# Mutating a nanobody against a DUF721 protein

Our target is a DUF721 domain-containing protein from Flavobacteriales, and the sequence may be just one domain of it. The site we will look at is mostly helical, with nonpolar side chains lying among lysines and glutamates. Every structure and binding outcome here is a computational prediction, and none comes from an assay.

The target: MKRINETSSIKEVLNSFFNQKQINQGVVNSKIGIAWKKTAGNQLSKYTKDIYLKKNTLFIRVSNPMLKEEISYSKKKIIELINSELEKDIVEKIVLL

The starting nanobody: QVQLQESGGGLVQAGGSLRLSCAASGSISGILMMDWDRQAPGKQRELVATIFSNGKIKYADSVKGRFTISRDNAKNTVYLQMNSLKPEDTAVYYCNAFKLLGSSGFREYWGQGTQVTVSS

Residues are numbered sequentially along each chain, with no antibody numbering scheme.

At the outset, the nanobody's Leu32, Met33, Phe52 and Phe98 gather around the target's Leu81, while its Phe106 rests against the target's Thr39, Leu44 and Ile78. The target's Lys77 has polar partners in the nanobody's Asp35, Asn96 and Glu108. A script chooses the mutations, and each step is compared with the baseline, the best design so far.

## Step 1: M33Q

With M33Q, predicted binding is weaker. In CDR1, Met33 lies against the target's Lys77, Glu80 and Leu81. Glutamine has a similar length but a polar tip, which probably suits the leucine less well. The variant cannot be placed reliably on the target, and the baseline stays.

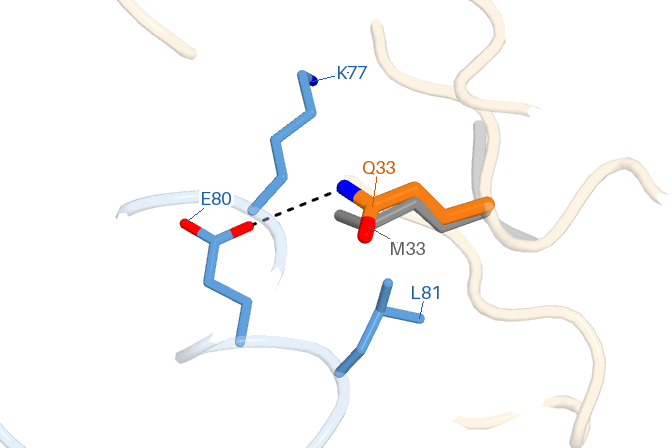
M33Q beside the target's Lys77, Glu80 and Leu81, with the old side chain gray, the new one orange and target residues blue. Dashes in these pictures mark polar contacts in a single prediction; the text counts only contacts that most of the models share.

## Step 2: F52V+F106S

F52V+F106S brings a large predicted loss. Phe52, in CDR2, covers the target's Glu80, Leu81 and Ser84, and Phe106, in CDR3, fills the patch around its Leu44 and Ile78. Removing both rings plausibly costs much buried surface, but with no trustworthy pose we cannot divide the blame.

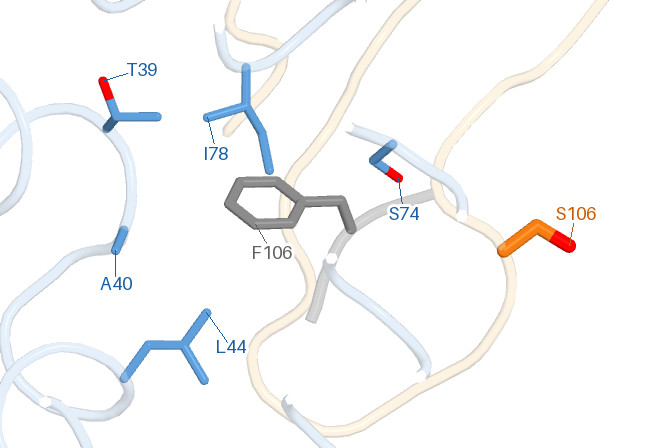
F106S laid onto the earlier pose, with the target's Thr39, Ala40, Leu44, Ser74 and Ile78.

## Step 3: L32D+L100F

Computed binding goes down sharply for L32D+L100F. Leu32 in CDR1 touches the target's Leu81, and Leu100 in CDR3 touches its Ala40. The variant's placement is uncertain. A charge beside a leucine could be costly, and so could a bulky ring at the end of a helix.

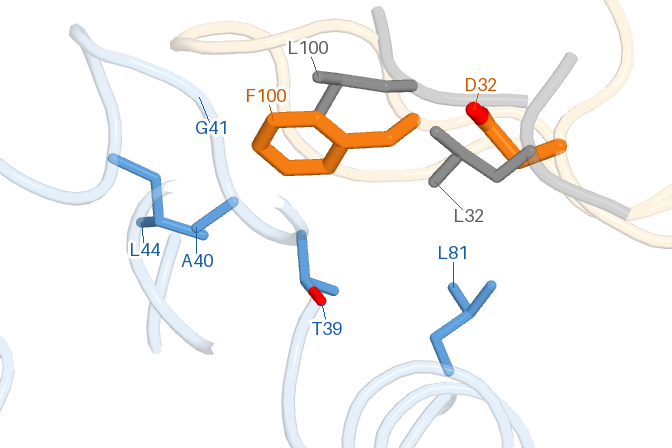
L32D+L100F near the target's Thr39, Ala40, Gly41, Leu44 and Leu81.

## Step 4: M33Y

Predicted affinity falls steeply with M33Y, and no dependable pose emerges. Tyrosine may be too broad and rigid for methionine's space against the target's Lys77, Glu80 and Leu81. Together with the glutamine result, this suggests a preference for a flexible, nonpolar chain.

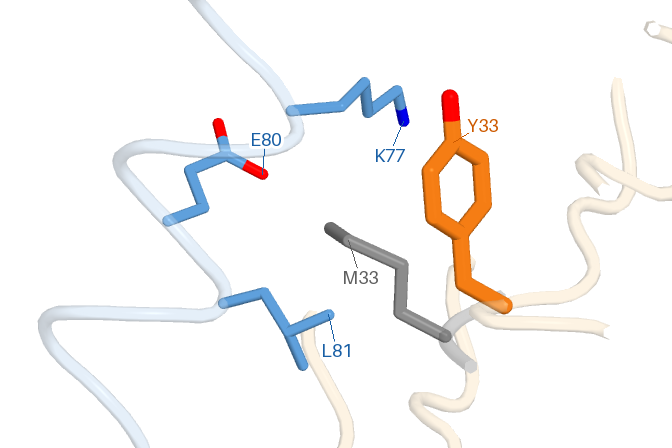
M33Y with the target's Lys77, Glu80 and Leu81.

## Step 5: L32P+F52Y

For L32P+F52Y, predicted binding is much weaker. Both original residues contact the target's Leu81. Proline could distort CDR1, and tyrosine's hydroxyl could crowd the interface, but the model settles on no arrangement that would tell us which.

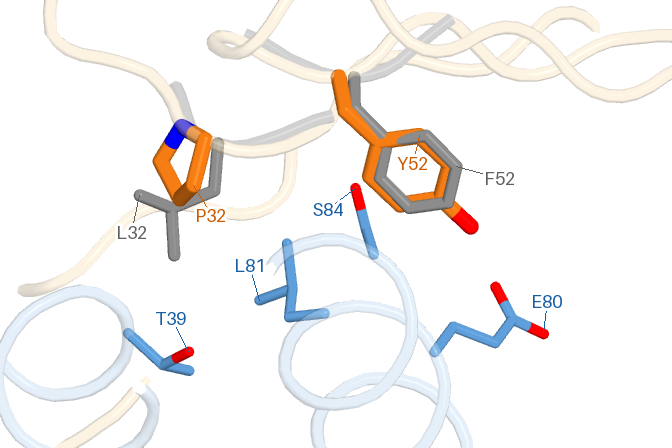
L32P+F52Y with the target's Thr39, Glu80, Leu81 and Ser84.

## Step 6: L32F+L100D

L32F+L100D also gives a large predicted loss. A ring replaces the leucine touching the target's Leu81, and an acid replaces the one touching its Ala40. The pose is unreliable, so crowding and a poorly placed charge both remain possibilities.

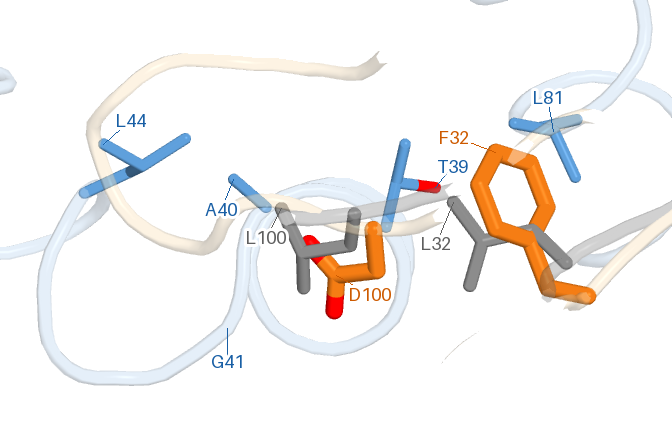
L32F+L100D laid onto the earlier pose, near the target's Thr39, Ala40, Gly41, Leu44 and Leu81.

## Step 7: N54I+N96F

With N54I+N96F, computed binding goes far down. Asn54 in CDR2 hydrogen-bonds to the target's Ser84, and Asn96 in CDR3 to its Lys77. Neither new side chain can make such a bond, which may explain why no convincing complex forms. We still hold the starting design.

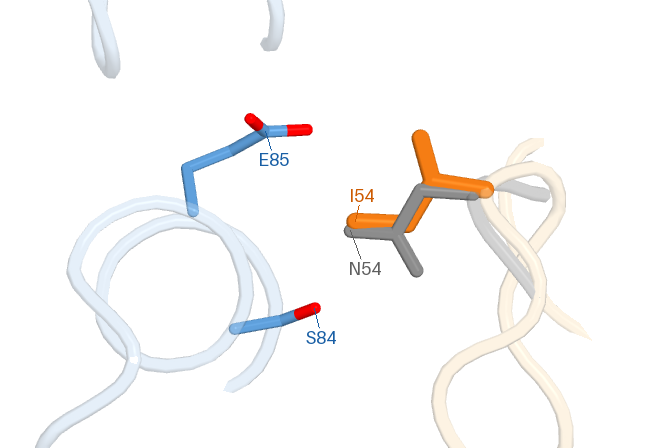
N54I laid onto the earlier pose, beside the target's Ser84 and Glu85.

## Step 8: L100N+E108D

Predicted affinity rises greatly with L100N+E108D. Where Leu100 simply leaned on the target's Ala40, Asn100 hydrogen-bonds to the backbone of Thr39 and Ala40. Backbone groups near a helix end often have bonding capacity to spare, which an amide can use. Asp108, also in CDR3, keeps the salt bridge to the target's Lys77 with a shorter side chain.

Elsewhere, Phe106 gains contact with the target's Ser74, and Ser103 stops packing against its Gln43. The new hydrogen bonds are an appealing explanation, but neither mutation is tested alone. Both enter the baseline.

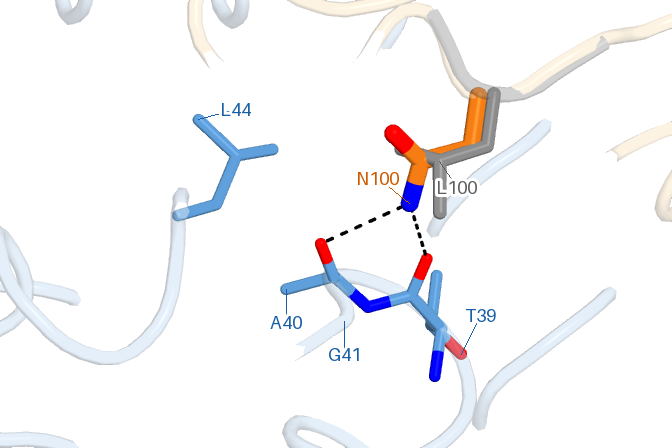
L100N with the target's Thr39, Ala40, Gly41 and Leu44.

## Step 9: S103A

S103A leaves predicted binding essentially unchanged. This CDR3 position keeps its backbone hydrogen bond with the target's Gln43, so the serine hydroxyl seems dispensable. The target's Glu80 loses contact with Met33 and no longer sits close to Asp35. We keep the serine.

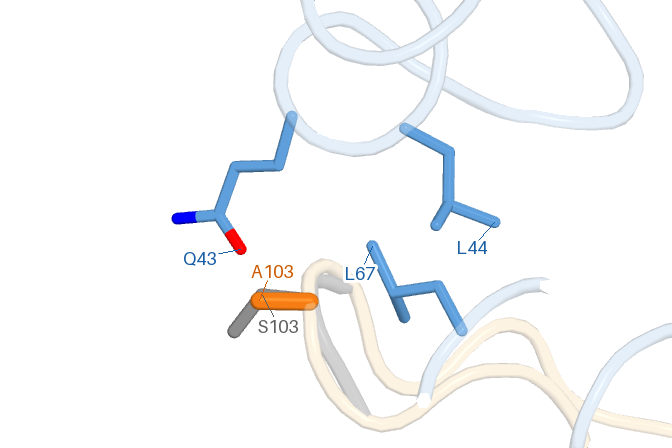
S103A with the target's Gln43, Leu44 and Leu67.

## Step 10: F52N+F98D

F52N+F98D makes predicted binding far weaker, with no reliable placement. Phe98, in CDR3, spans the target's Ser74, Lys77 and Leu81, and Phe52 shares that leucine. Two small polar residues would presumably leave it poorly covered.

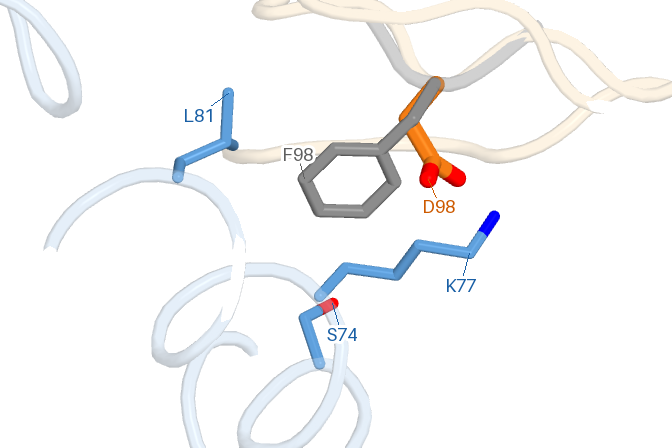
F98D laid onto the earlier pose, with the target's Ser74, Lys77 and Leu81.

## Step 11: K58H+N96V

A large predicted loss follows K58H+N96V. In the baseline, Lys58 in CDR2 only grazes the target's Asp89, whereas Asn96 hydrogen-bonds to its Lys77. Valine cannot supply that bond, making it a suspect, though a double mutation with an uncertain pose cannot settle the matter.

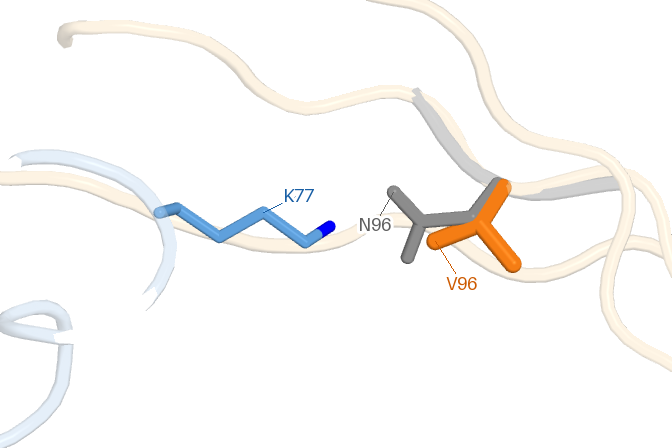
N96V laid onto the earlier pose, beside the target's Lys77.

## Step 12: F106S

With F106S alone, computed binding goes down. The ring lay against the target's Thr39, Leu44, Ser74 and Ile78, while serine finds no lasting contact. The pose shifts, and Asn100 and Ser103 lose their hydrogen bonds to the target. The nanobody's Leu101 and Gly102 form backbone bonds with the target's Thr39 and Ala40 instead, and Leu101 leans on Ala40, but this apparently falls short. The ring seems to hold CDR3 in position.

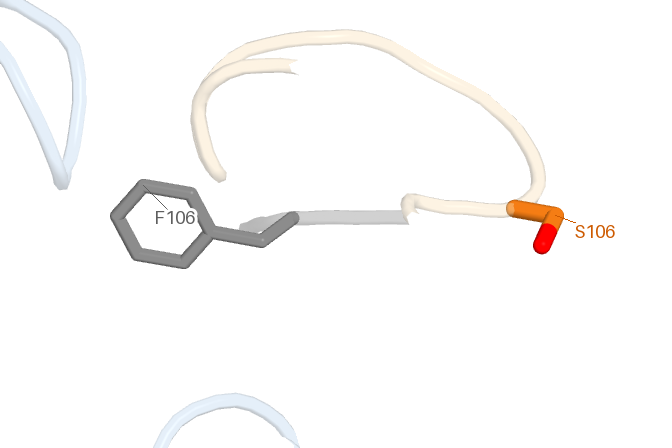
F106S, with the old binder laid onto the new pose and no target residue close enough to draw.

## Step 13: D35L

D35L produces a predicted gain. Asp35, in CDR1, formed a salt bridge with the target's Lys77, but also sat near the like charge of its Glu80. Leucine hardly reaches Lys77, so attraction and repulsion both disappear. Meanwhile Asn54 regains a hydrogen bond to the target's Ser84, and Met33 loses contact with Glu80.

Notice that a salt bridge can be worth giving up. Here the acid probably cost more than it earned, with Asn96 and Asp108 already serving that lysine. Leu35 joins the baseline.

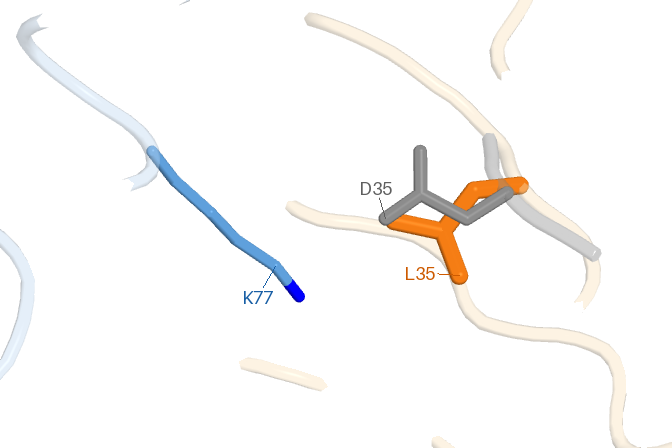
D35L beside the target's Lys77.

## Step 14: F106Y

Predicted affinity falls sharply with F106Y. The tyrosine still touches the target's Leu44, Ser74 and Ile78, and trades packing on Thr39 for a hydrogen bond to its backbone. These contacts do not explain so large a drop. Perhaps burying a hydroxyl here costs more than the bond repays.

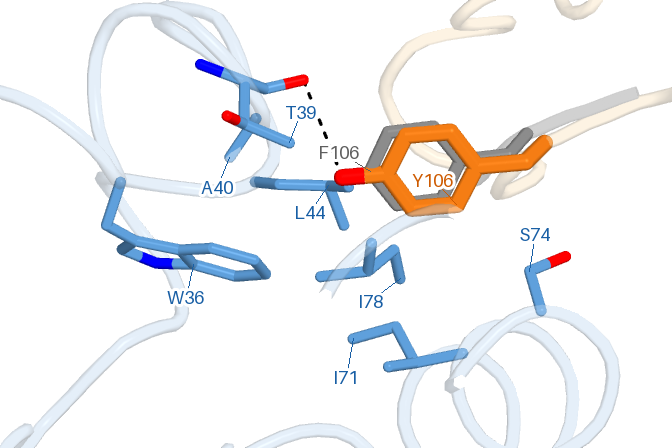
F106Y among the target's Trp36, Thr39, Ala40, Leu44, Ile71, Ser74 and Ile78.

## Step 15: L35V+D108Y

For L35V+D108Y, computed binding goes down a long way, and the pose becomes doubtful. Leu35 only brushes the target's Lys77, but Asp108 both packs against it and pairs with its charge. Losing that remaining acidic partner is a plausible cause, although valine may contribute.

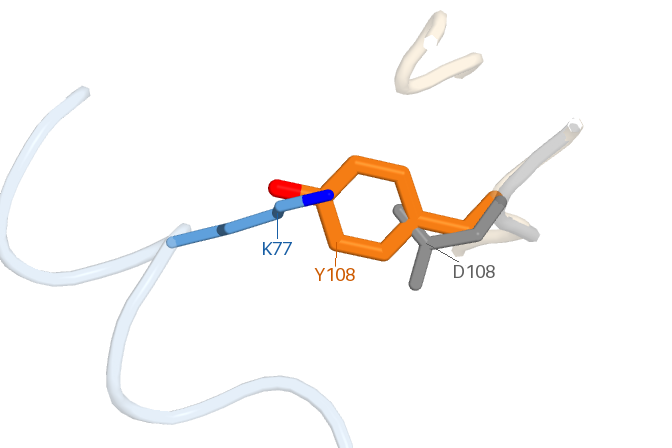
D108Y laid onto the earlier pose, beside the target's Lys77.

## Step 16: K56R+S103Y

With K56R+S103Y, predicted binding is stronger. In CDR2, Arg56 preserves the lysine's packing and salt bridge with the target's Glu87. It also touches the target's Ser84 and hydrogen-bonds to its backbone, as arginine's broad tip can serve several partners.

Tyr103 keeps the backbone bond with the target's Gln43 and adds packing against Gln43 and Tyr47, surface that the baseline serine leaves uncovered. Lys58 also gains a salt bridge to the target's Glu80. Either mutation could be responsible, and both are carried forward.

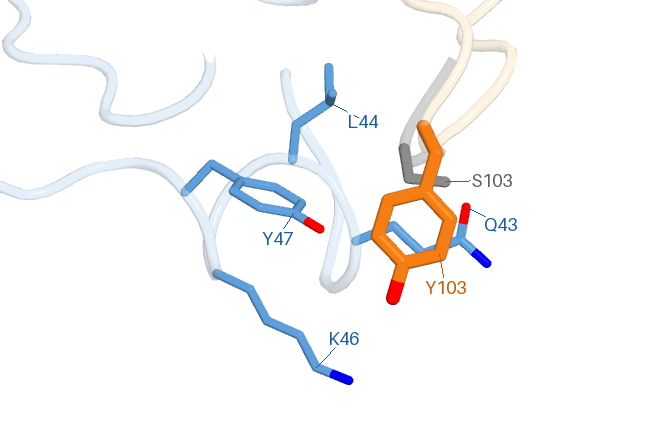
S103Y with the target's Gln43, Leu44, Lys46 and Tyr47.

## Step 17: N54L+D108Y

N54L+D108Y causes a large predicted loss. Asn54 now hydrogen-bonds to the target's Ser84 and Glu85 and rests against the latter, while Asp108 pairs with its Lys77. The replacements would give up the hydrogen bonds and the salt bridge together, and no credible pose remains.

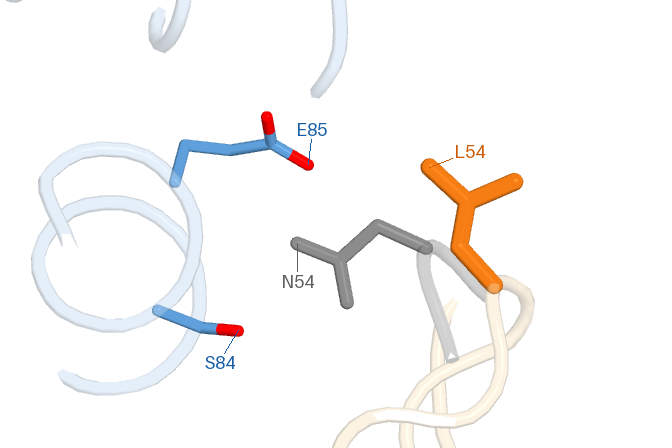
N54L with the target's Ser84 and Glu85.

## Step 18: N54G+F98D

Predicted affinity falls heavily for N54G+F98D. Glycine removes the amide that bonds to the target's Ser84 and Glu85, and aspartate removes the ring over its Ser74, Lys77 and Leu81. Either could matter, and the complex is too uncertain to show what takes their place.

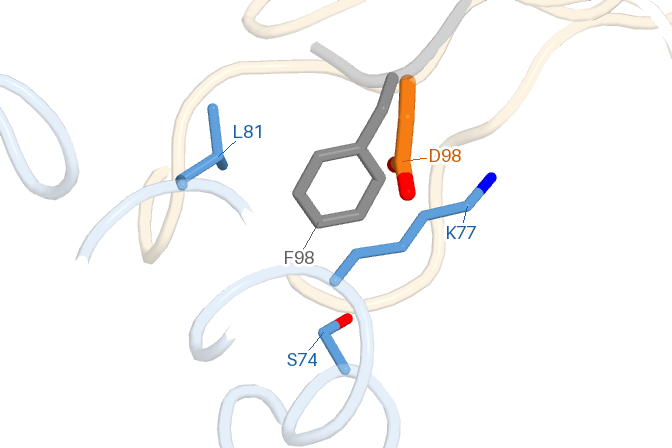
F98D laid onto the earlier pose, near the target's Ser74, Lys77 and Leu81.

## The best design and what this target wants

The best design comes from step 16 and carries D35L+K56R+L100N+S103Y+E108D. Its predicted binding is much stronger than the starting nanobody's, and its interface is modelled with confidence.

Its sequence: QVQLQESGGGLVQAGGSLRLSCAASGSISGILMMLWDRQAPGKQRELVATIFSNGRIKYADSVKGRFTISRDNAKNTVYLQMNSLKPEDTAVYYCNAFKNLGYSGFRDYWGQGTQVTVSS

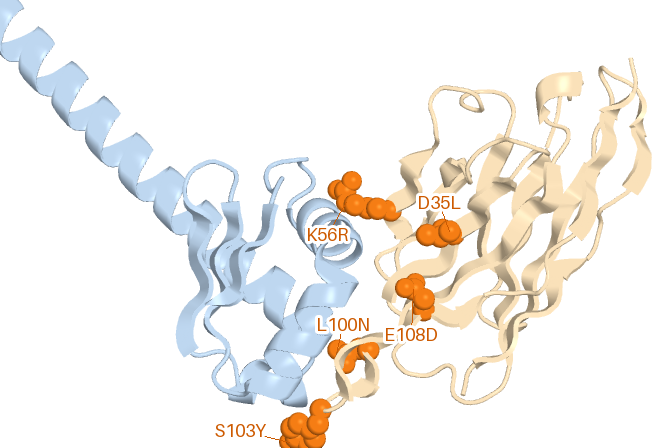
The final complex, with the target pale blue, the binder pale orange and side chains that differ from the start as orange spheres.

The predictions favor a nonpolar center, with the nanobody's Leu32, Met33, Phe52 and Phe98 around the target's Leu81, and Phe106 against its Leu44 and Ile78. The evidence is most direct at 33 and 106, where single mutations to a polar residue or to tyrosine lower predicted affinity.

Around that center, they favor well-matched partners. The nanobody's Asn96 and Asp108 serve the target's Lys77, and Asn100 bonds to the backbone of its Thr39 and Ala40. Asn54 meets the target's Ser84 and Glu85, basic residues at 56 and 58 meet its Glu87, Glu80 and Asp89, and Tyr103 covers its Gln43 and Tyr47. Most of these preferences rest on paired mutations, so their individual weights are uncertain.

Finally, the predictions argue against an acid at nanobody position 35, near the target's Glu80, where leucine does better. They also discourage stripping out the central rings, adding a hydroxyl at 106, or replacing the polar partners at 54, 96 and 108 with side chains that cannot make the same bonds.